The target was a 2-isopropylmalate synthase LeuA allosteric (dimerisation) domain-containing protein from Alphaproteobacteria.

Target sequence: MDRILREVKDKELDGYSYDGVGASFELLALRQLDRLADYFDVTGYTVNISNDGKGRTLSEASVSLVIDGETVEGKGTGNGPINALDMALRGDLKRYAKTIDTMKLVDFKVRILNTGTEAVTRVTIESVDDSGDSWRTIGVNPNIVVASFEALKDAVVYKLFKDGVSAVPETSS

Starting minibinder sequence: SNYSREELEEMAKELAEELAEADVDASEINSNPFVQDYLSMKGLSISEQREVLSLAKEILEELKKQQ

The two are predicted to dock like this:
């Protein structure tokens, strides 16, 4: 209990606000209690934005992660960086596709905050799924891509958690 | 995705206010890659996207004049 309150206060000093982002708050609490499954671990990502000289902009992303001790690398494209990262992450998470394919991102809000000695970017993402659930997640970082990806990861992790998906292979018996 | 005119105007106002807080120049609104994420997530048609971007640019220009 005290660890959760301290972590929330530390996050709020860094620019987080948990008003209206209950999914991220629940994940924070579950992580502090060691009750959140370890679905995947992101080891790296890139985002490239290019223009073809005809006014077309393309966002391309690559995400590397570990699932069940195996390294997986996915790629995606999109109209913008978050869409490209979302596609790359889903490409890595085919193991979870039955669950993840039922969700979509429906809102994206950015706010730049002056907290402490540097400006940070707060990103919130709203997600919905085909069961009619909606949830909001948050990321905070001086870099908007990093903040956005933090919120995106939590959106996916929360979907897996709320649907009761197991992170480890079930032992056959 | 058929939004009403009032809904498109409110989206444009919200977008312009966010871009003003991000210190994004009005001339860059059409090329900003995160604006494209915003429009894509709202599911706007191409004509709706153009309307929202045109209105947001006007609002952003007006917000900057009041400084």
């Amino acid at each position: 209990m005290d660890r959760i309150l301290r972590e929330v206060k530390d996050k709020e000093l860094d620019g987080y606000s948990y008003d209206g982002v209950g999914a991220s708050f629940e994940l924070l609490a579950l992580r502090q209690l060691d009750r959140l499954a370890d679905y995947f671990d992101v080891t790296g990502y890139t985002v490239n934005i290019s223009n073809d000289g005809k006014g077309r902009t393309l966002s391309e992303a690559s995400v590397s992660l570990v699932i069940d001790g195996e390294t997986v690398e996915g790629k995606g494209t999109g109209n913008g960086p978050i869409n490209a990262l979302d596609m790359a992450l889903r490409g890595d998470l085919k193991r979870y596709a039955k669950t993840i394919d039922t969700m979509k991102l429906v809102d994206f809000k950015v706010r730049i905050l002056n907290t402490g000695t540097e400006a940070v970017t707060r990103v919130t993402i709203e997600s919905v799924d085909d069961s009619g659930d909606s949830w909001r997640t948050i990321g905070v970082n001086p870099n908007i891509v990093v903040a956005s990806f933090e919120a995106l990861k939590d959106a996916v992790v929360y979907k897996l958690f709320k649907d009761g998906v197991s992170a480890v292979p079930e032992t056959s018996s | 995705s058929n939004y009403s005119r009032e809904e498109l105007e409110e989206m444009a106002k919200e977008l312009a206010e966010e871009l003003a807080e991000a210190d994004v120049d009005a001339s860059e609104i059409n090329s900003n890659p995160f604006v494209q994420d915003y429009l894509s997530m709202k599911g706007l048609s191409i004509s709706e996207q153009r309307e929202v971007l045109s209105l947001a640019k006007e609002i952003l220009e007006e917000l900057k004049k009041q400084q």

All structures, and the effects of every mutation, were inferred by computation rather than measured.

With p.Met41Phe in the binder's third helix, recognition of the target was predicted to continue unaltered. The starting design, which served as the current lead, had no reliably modelled binding mode, and replacing the flexible methionine with an aromatic ring did not supply one.

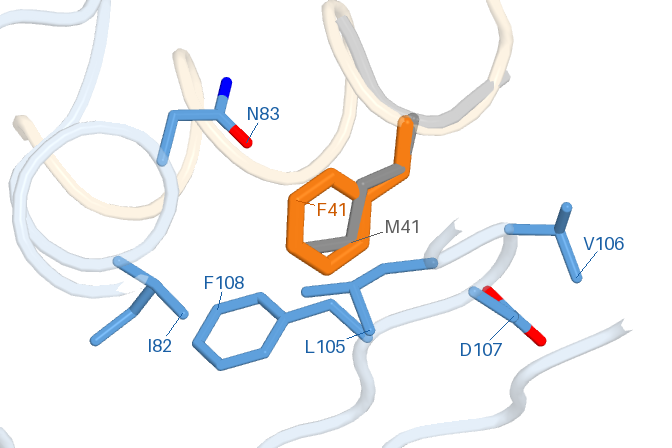
The p.Met41Phe site near target Ile82, Asn83 and Leu105 to Phe108, with the old side chain in gray, the new one in orange and target residues in blue. Each close-up shows one of several predicted models, with close polar atoms joined by dashes; the discussion ignores those that don't recur across predictions.

The mutation p.Tyr38Val was made in the same helix, and the predicted outcome for binding was essentially no change. The binder's placement was uncertain with either the large phenol or the small branched side chain.

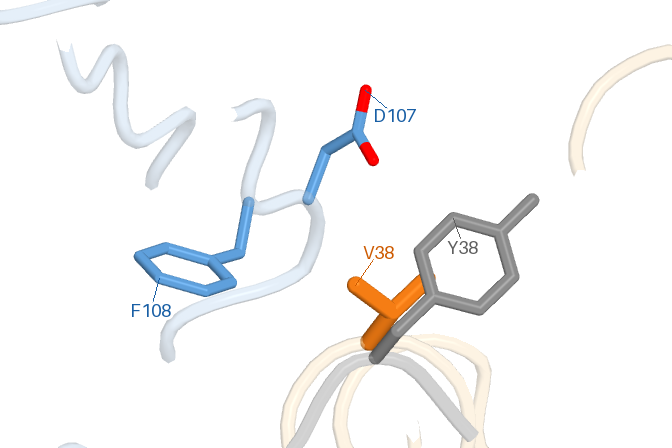
The p.Tyr38Val site with target Asp107 and Phe108.

The complex bearing p.Phe34Asp and p.Asp37Ala was predicted to be looser than that of the current lead. This mutant lost an aromatic ring and shifted a negative charge one turn along the third helix. Without a dependable pose, neither mutation could be tied to a contact.

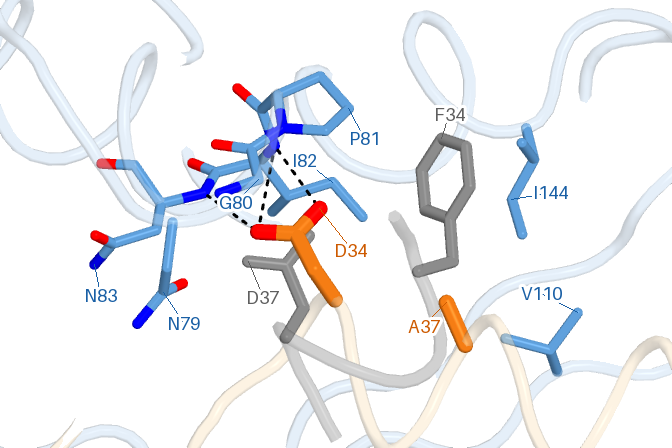
The p.Phe34Asp and p.Asp37Ala sites with target Asn79 to Asn83, Val110 and Ile144.

When p.Glu21Lys and p.Asp37Phe were introduced together, predicted recognition deteriorated. The first reversed a charge in the first helix, and the second replaced a carboxylate with a bulky ring. Docking remained ambiguous, and their effects could not be separated.

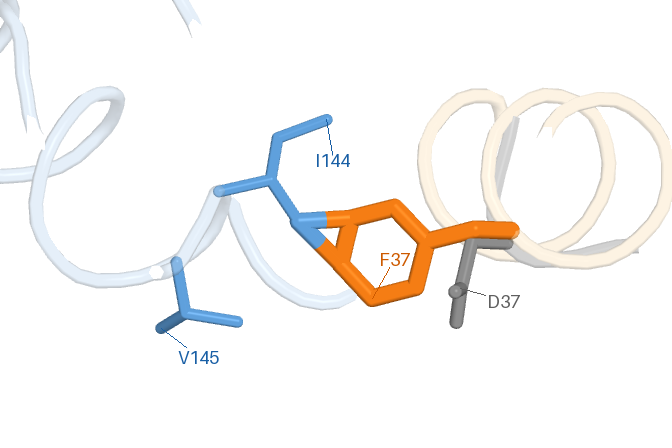
The p.Asp37Phe site with target Ile144 and Val145, the old binder being laid onto the new pose.

The mutation p.Asp37Ala was then made alone, and the computed outcome was a decline in binding. No contacts could be assigned, but the result suggested that the binder's Asp37 offered something a methyl group could not.

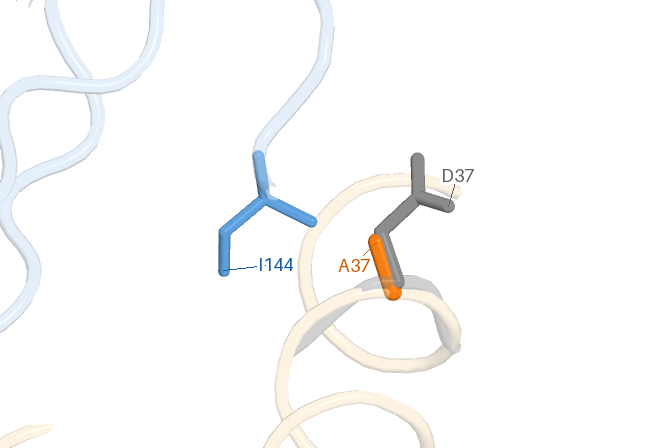
The p.Asp37Ala site with target Ile144, the old binder being laid onto the new pose.

The p.Pro33Trp mutant was expected to form a looser complex than the current lead. A large indole replaced a compact ring that restrains the backbone early in the third helix. Neither model was certain enough to show why this was unfavorable.

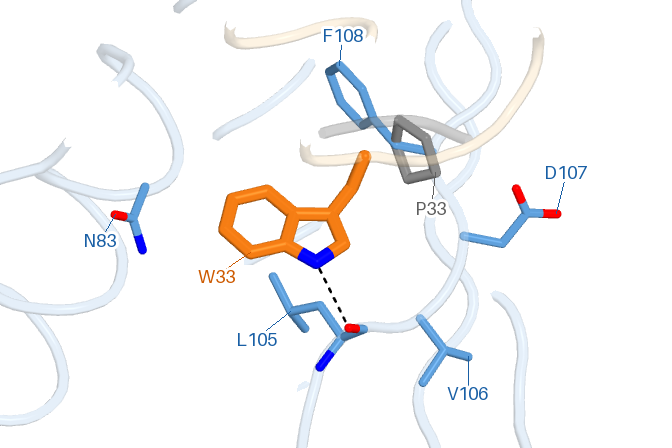
The p.Pro33Trp site with target Asn83 and Leu105 to Phe108, the old binder being laid onto the new pose.

With p.Gln36Asn, predicted recognition stayed about the same. Gln36 had no assignable partner, whereas the shorter amide lay against target Asn79 and hydrogen-bonded to its backbone. This defined contact brought no overall advantage, and the mutation was not retained.

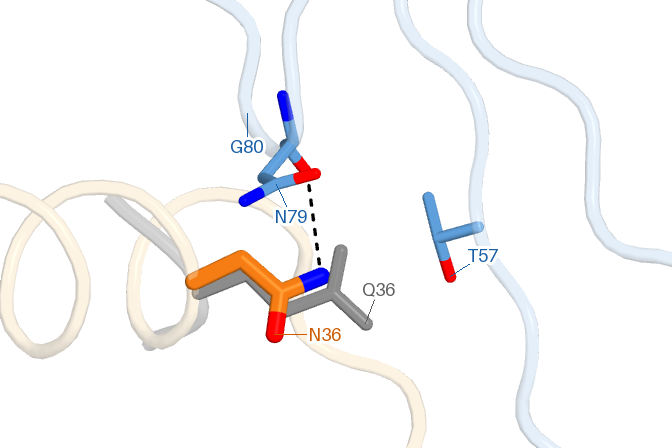
The p.Gln36Asn site with target Thr57, Asn79 and Gly80.

The binder was given p.Lys42Tyr, and its predicted binding declined. A flexible, positively charged side chain in the third helix became a neutral aromatic one. The loss of charge may have mattered, although no trustworthy pose was available to show it.

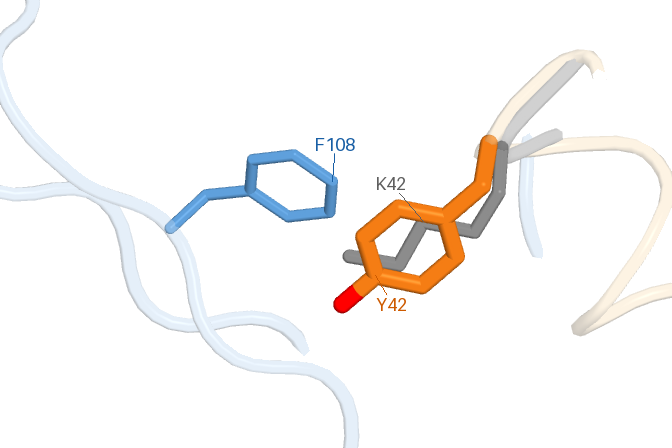
The p.Lys42Tyr site with target Phe108, the old binder being laid onto the new pose.

The complex carrying p.Asp37Glu and p.Lys42Arg was modelled as looser than that of the current lead. Both mutations preserved charge, so side-chain length or shape probably mattered at one or both positions. The interface was still unresolved.

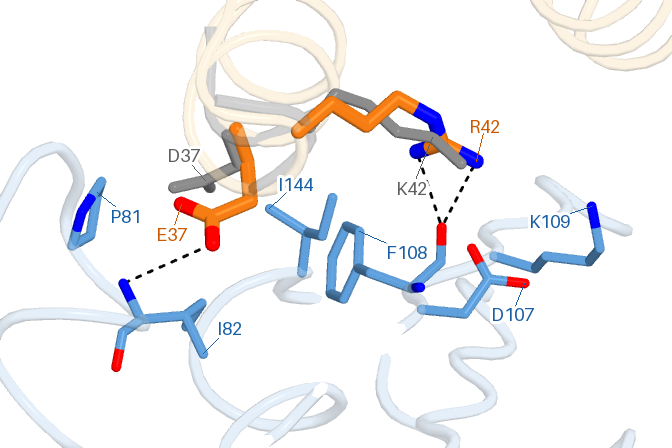
The p.Asp37Glu and p.Lys42Arg sites with target Pro81, Ile82, Asp107 to Lys109 and Ile144, the old binder being laid onto the new pose.

When p.Ala22Gln and p.Met41Ile were combined, predicted recognition improved, and this mutant became the current lead. A defined pose emerged, in which binder Ile41 packed along the target strand from Leu105 to Phe108, while Gln22, in the first helix, only grazed target Ile112 and Ile144. A compact, branched hydrocarbon plausibly suited the strand surface, but the gain could be credited only to the pair.

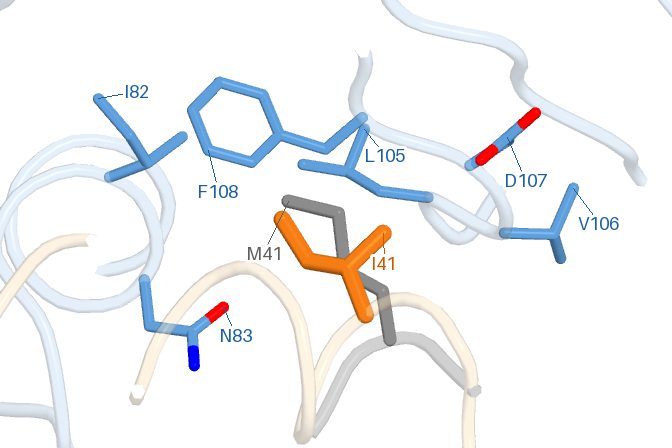
The p.Met41Ile site with target Ile82, Asn83 and Leu105 to Phe108.

The mutation p.Tyr38Arg was made in this new background, with no appreciable change in predicted binding. Tyr38 had rested on target Phe108. Arginine kept that contact, hydrogen-bonded to the Phe108 backbone and reached Lys109, while binder Glu21 gained a salt bridge to target Arg111. Placing a positive charge beside Lys109 may have offset these additions, and tyrosine was kept.

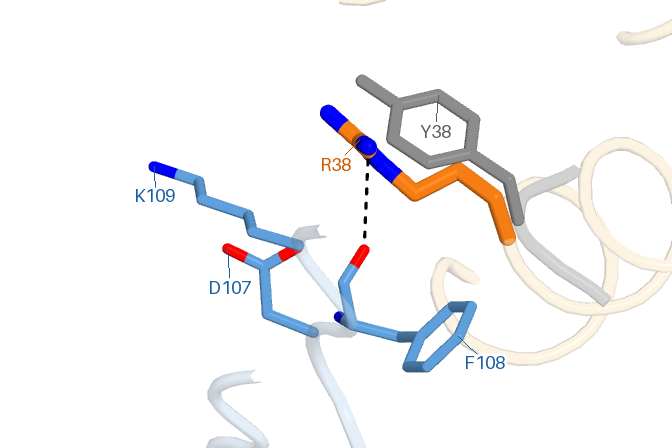
The p.Tyr38Arg site with target Asp107, Phe108 and Lys109.

The complex formed by the p.Ile41Tyr mutant was predicted to be looser than that of the current lead. Isoleucine's packing against target Leu105 to Phe108 gave way to an uncertain pose. Since phenylalanine had also failed to help here, the site appeared better suited to a branched aliphatic group than to a ring.

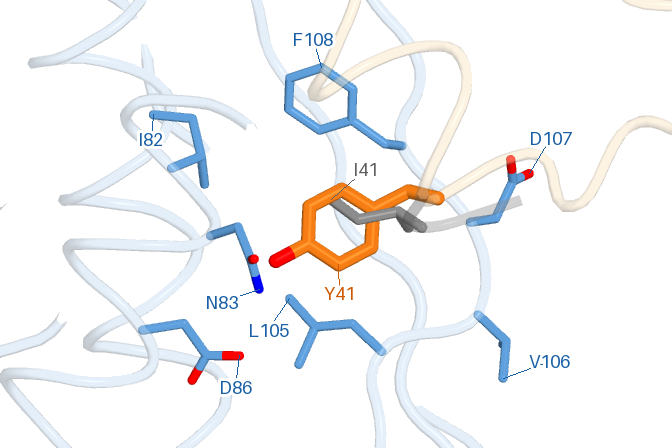
The p.Ile41Tyr site with target Ile82, Asn83, Asp86 and Leu105 to Phe108.

With p.Asp37Phe and p.Ile41Met, predicted recognition deteriorated sharply. Binder Asp37 had packed against target Gly80, Pro81, Ile82 and Phe108 and hydrogen-bonded to the backbone of Ile82 and Asn83. Exposed backbone amides at the start of a helix suit a short carboxylate, and phenylalanine cannot make such bonds. The strand contacts of Ile41 also vanished as the pose became unreliable, so either mutation could have contributed.

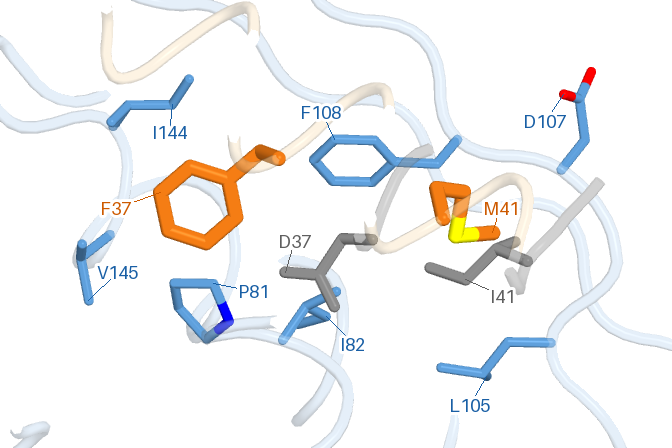
The p.Ile41Met and p.Asp37Phe sites with target Pro81, Ile82, Leu105, Asp107, Phe108, Ile144 and Val145.

The mutation p.Gln22Ile was introduced, and the computed outcome was little change in binding. Isoleucine packed on target Ile112, which glutamine had merely brushed. However, binder Glu18, Tyr38 and Lys42 lost their packing against target Val110, Phe108 and Asp107, respectively. The local gain may have been cancelled by these losses, and Gln22 stayed.

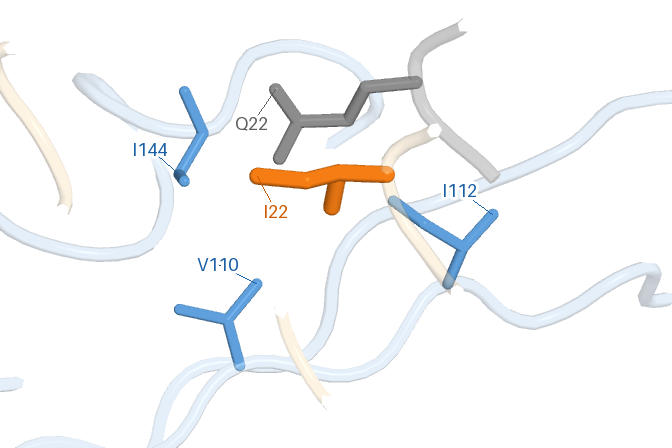
The p.Gln22Ile site with target Val110, Ile112 and Ile144.

The complex bearing p.Arg50Glu was predicted to be much tighter than that of the current lead, which this mutant replaced. Neither residue, in the binder's fourth helix, made a persistent target contact. Elsewhere, binder Glu21 gained packing and a salt bridge with target Arg111, plus a hydrogen bond to the Ile112 backbone. The charge reversal presumably acted indirectly, through electrostatics or the binder's fold, but the contacts did not reveal how.

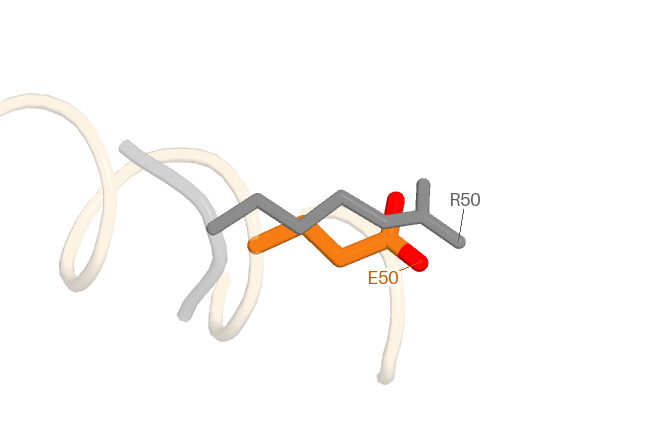
The p.Arg50Glu site, with no target residue close enough to be drawn.

When p.Glu18Ser was made in the first helix, predicted recognition improved, and the mutant became the current lead. Glutamate had leaned on target Val110, whereas serine hydrogen-bonded to its backbone, and binder Glu14 gained packing against target Lys109. A small hydroxyl probably suited the strand's edge better than a long, charged side chain beside a valine.

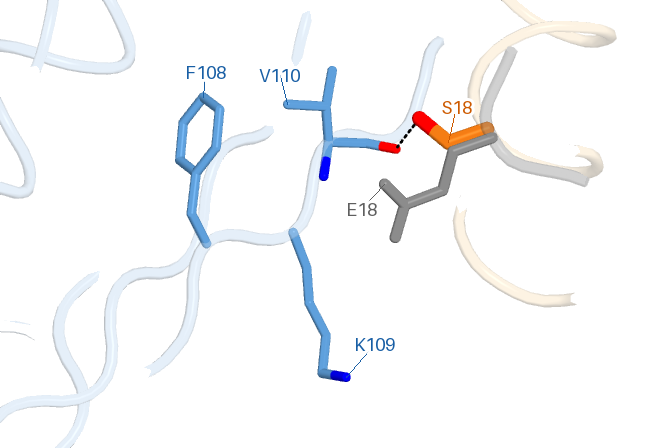
The p.Glu18Ser site with target Phe108, Lys109 and Val110.

The mutations p.Pro33Asn and p.Lys42Ser were made together, and the predicted outcome was a steep decline in binding. Binder Pro33 had packed on target Ile49 and Pro81, and Lys42 had lain against Asp107 in a salt bridge. The mutant had no dependable pose. Losing the nonpolar contact, the charge pair or both could have been responsible.

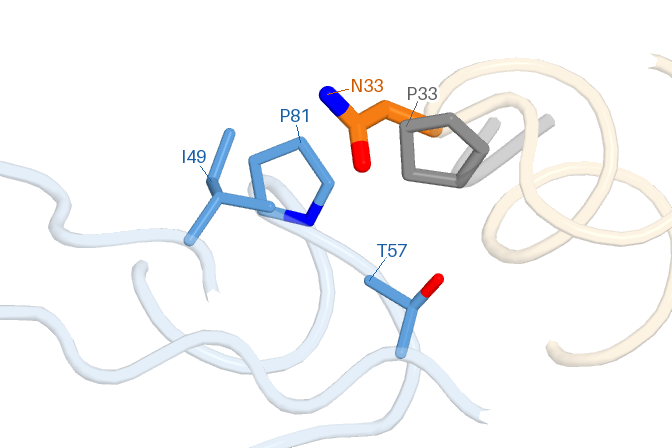
The p.Pro33Asn site with target Ile49, Thr57 and Pro81.

The complex carrying p.Pro33Leu and p.Lys42Arg was expected to be far looser than that of the current lead. Leucine still packed on target Ile49 and Pro81, and arginine kept the salt bridge to Asp107 but no longer packed against it. Such small differences did not explain so large a decline. Proline's rigidity or lysine's fit may have mattered, but this mutant could not distinguish them.

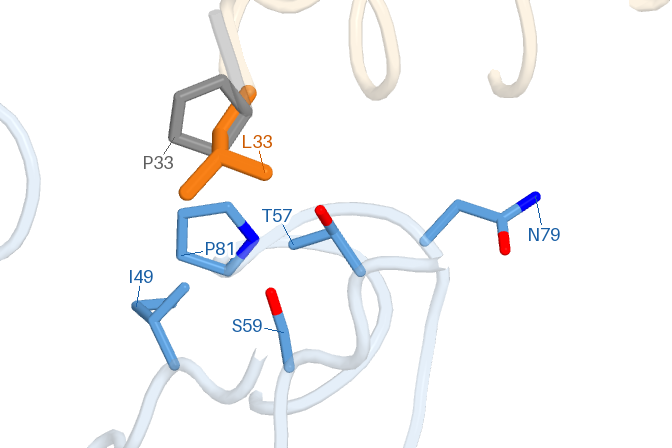
The p.Pro33Leu site with target Ile49, Thr57, Ser59, Asn79 and Pro81.

With p.Ala20Leu and p.Asp23Gly, predicted recognition improved, and both were retained. Neither position, one in the first helix and one in the following loop, held a lasting target contact before or after. Between them, binder Gln22 gained packing against target Val110. Glycine's flexibility or leucine's helix-friendly bulk may have repositioned the helix end, although neither was tested alone.

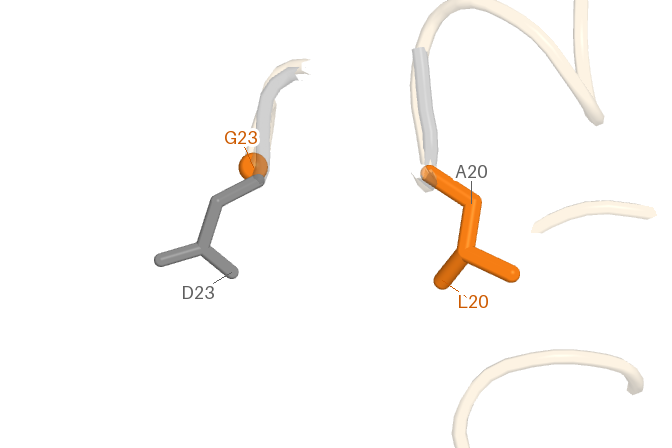
The p.Ala20Leu and p.Asp23Gly sites, with no target residue close enough to be drawn.

This mutant was the best design overall, with a confidently modelled interface and far better predicted binding than the starting design. It carried p.Glu18Ser, p.Ala20Leu, p.Ala22Gln, p.Asp23Gly, p.Met41Ile and p.Arg50Glu.

Final sequence: SNYSREELEEMAKELAESLLEQGVDASEINSNPFVQDYLSIKGLSISEQEEVLSLAKEILEELKKQQ

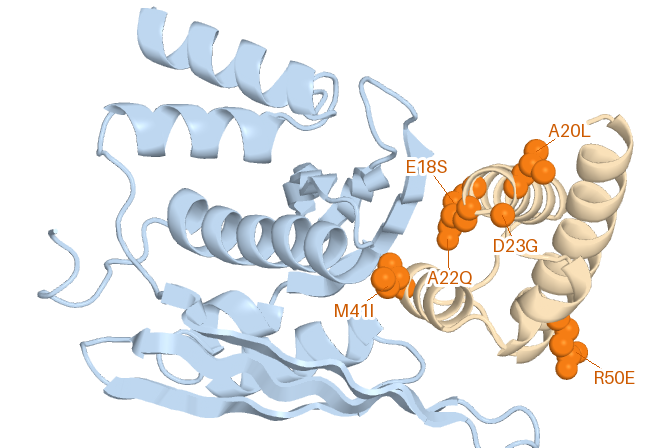
The final complex, with the target in pale blue, the binder in pale orange and side chains differing from the start as orange spheres.

The predictions favored a binder whose third helix covered the target's Pro81 to Asn83 helix start and Leu105 to Phe108 strand. The best-supported needs were a short carboxylate at binder position 37, accepting backbone hydrogen bonds, and a branched aliphatic residue at 41. Around these, Phe34 met a hydrophobic patch of target Pro81, Ile82, Phe108, Ile144 and Val145, Pro33 packed on Ile49 and Pro81, Ser40 hydrogen-bonded to Asn83, and Lys42 paired with Asp107.

Along target Lys109 to Ile112, the models favored a small hydroxyl at binder position 18 and featured glutamates at 14 and 21, pairing with Lys109 and Arg111, although Glu14 also lay near the like-charged Asp107. Positions 22, 36 and 38 tolerated the alternatives tried. Away from the interface, Glu50 and the Leu20 and Gly23 pair were favored for reasons that remained unclear. The predictions argued against rings at position 41 and against replacing Pro33, Asp37 or Lys42, since every mutant that altered any of these fared worse, even when charge was conserved.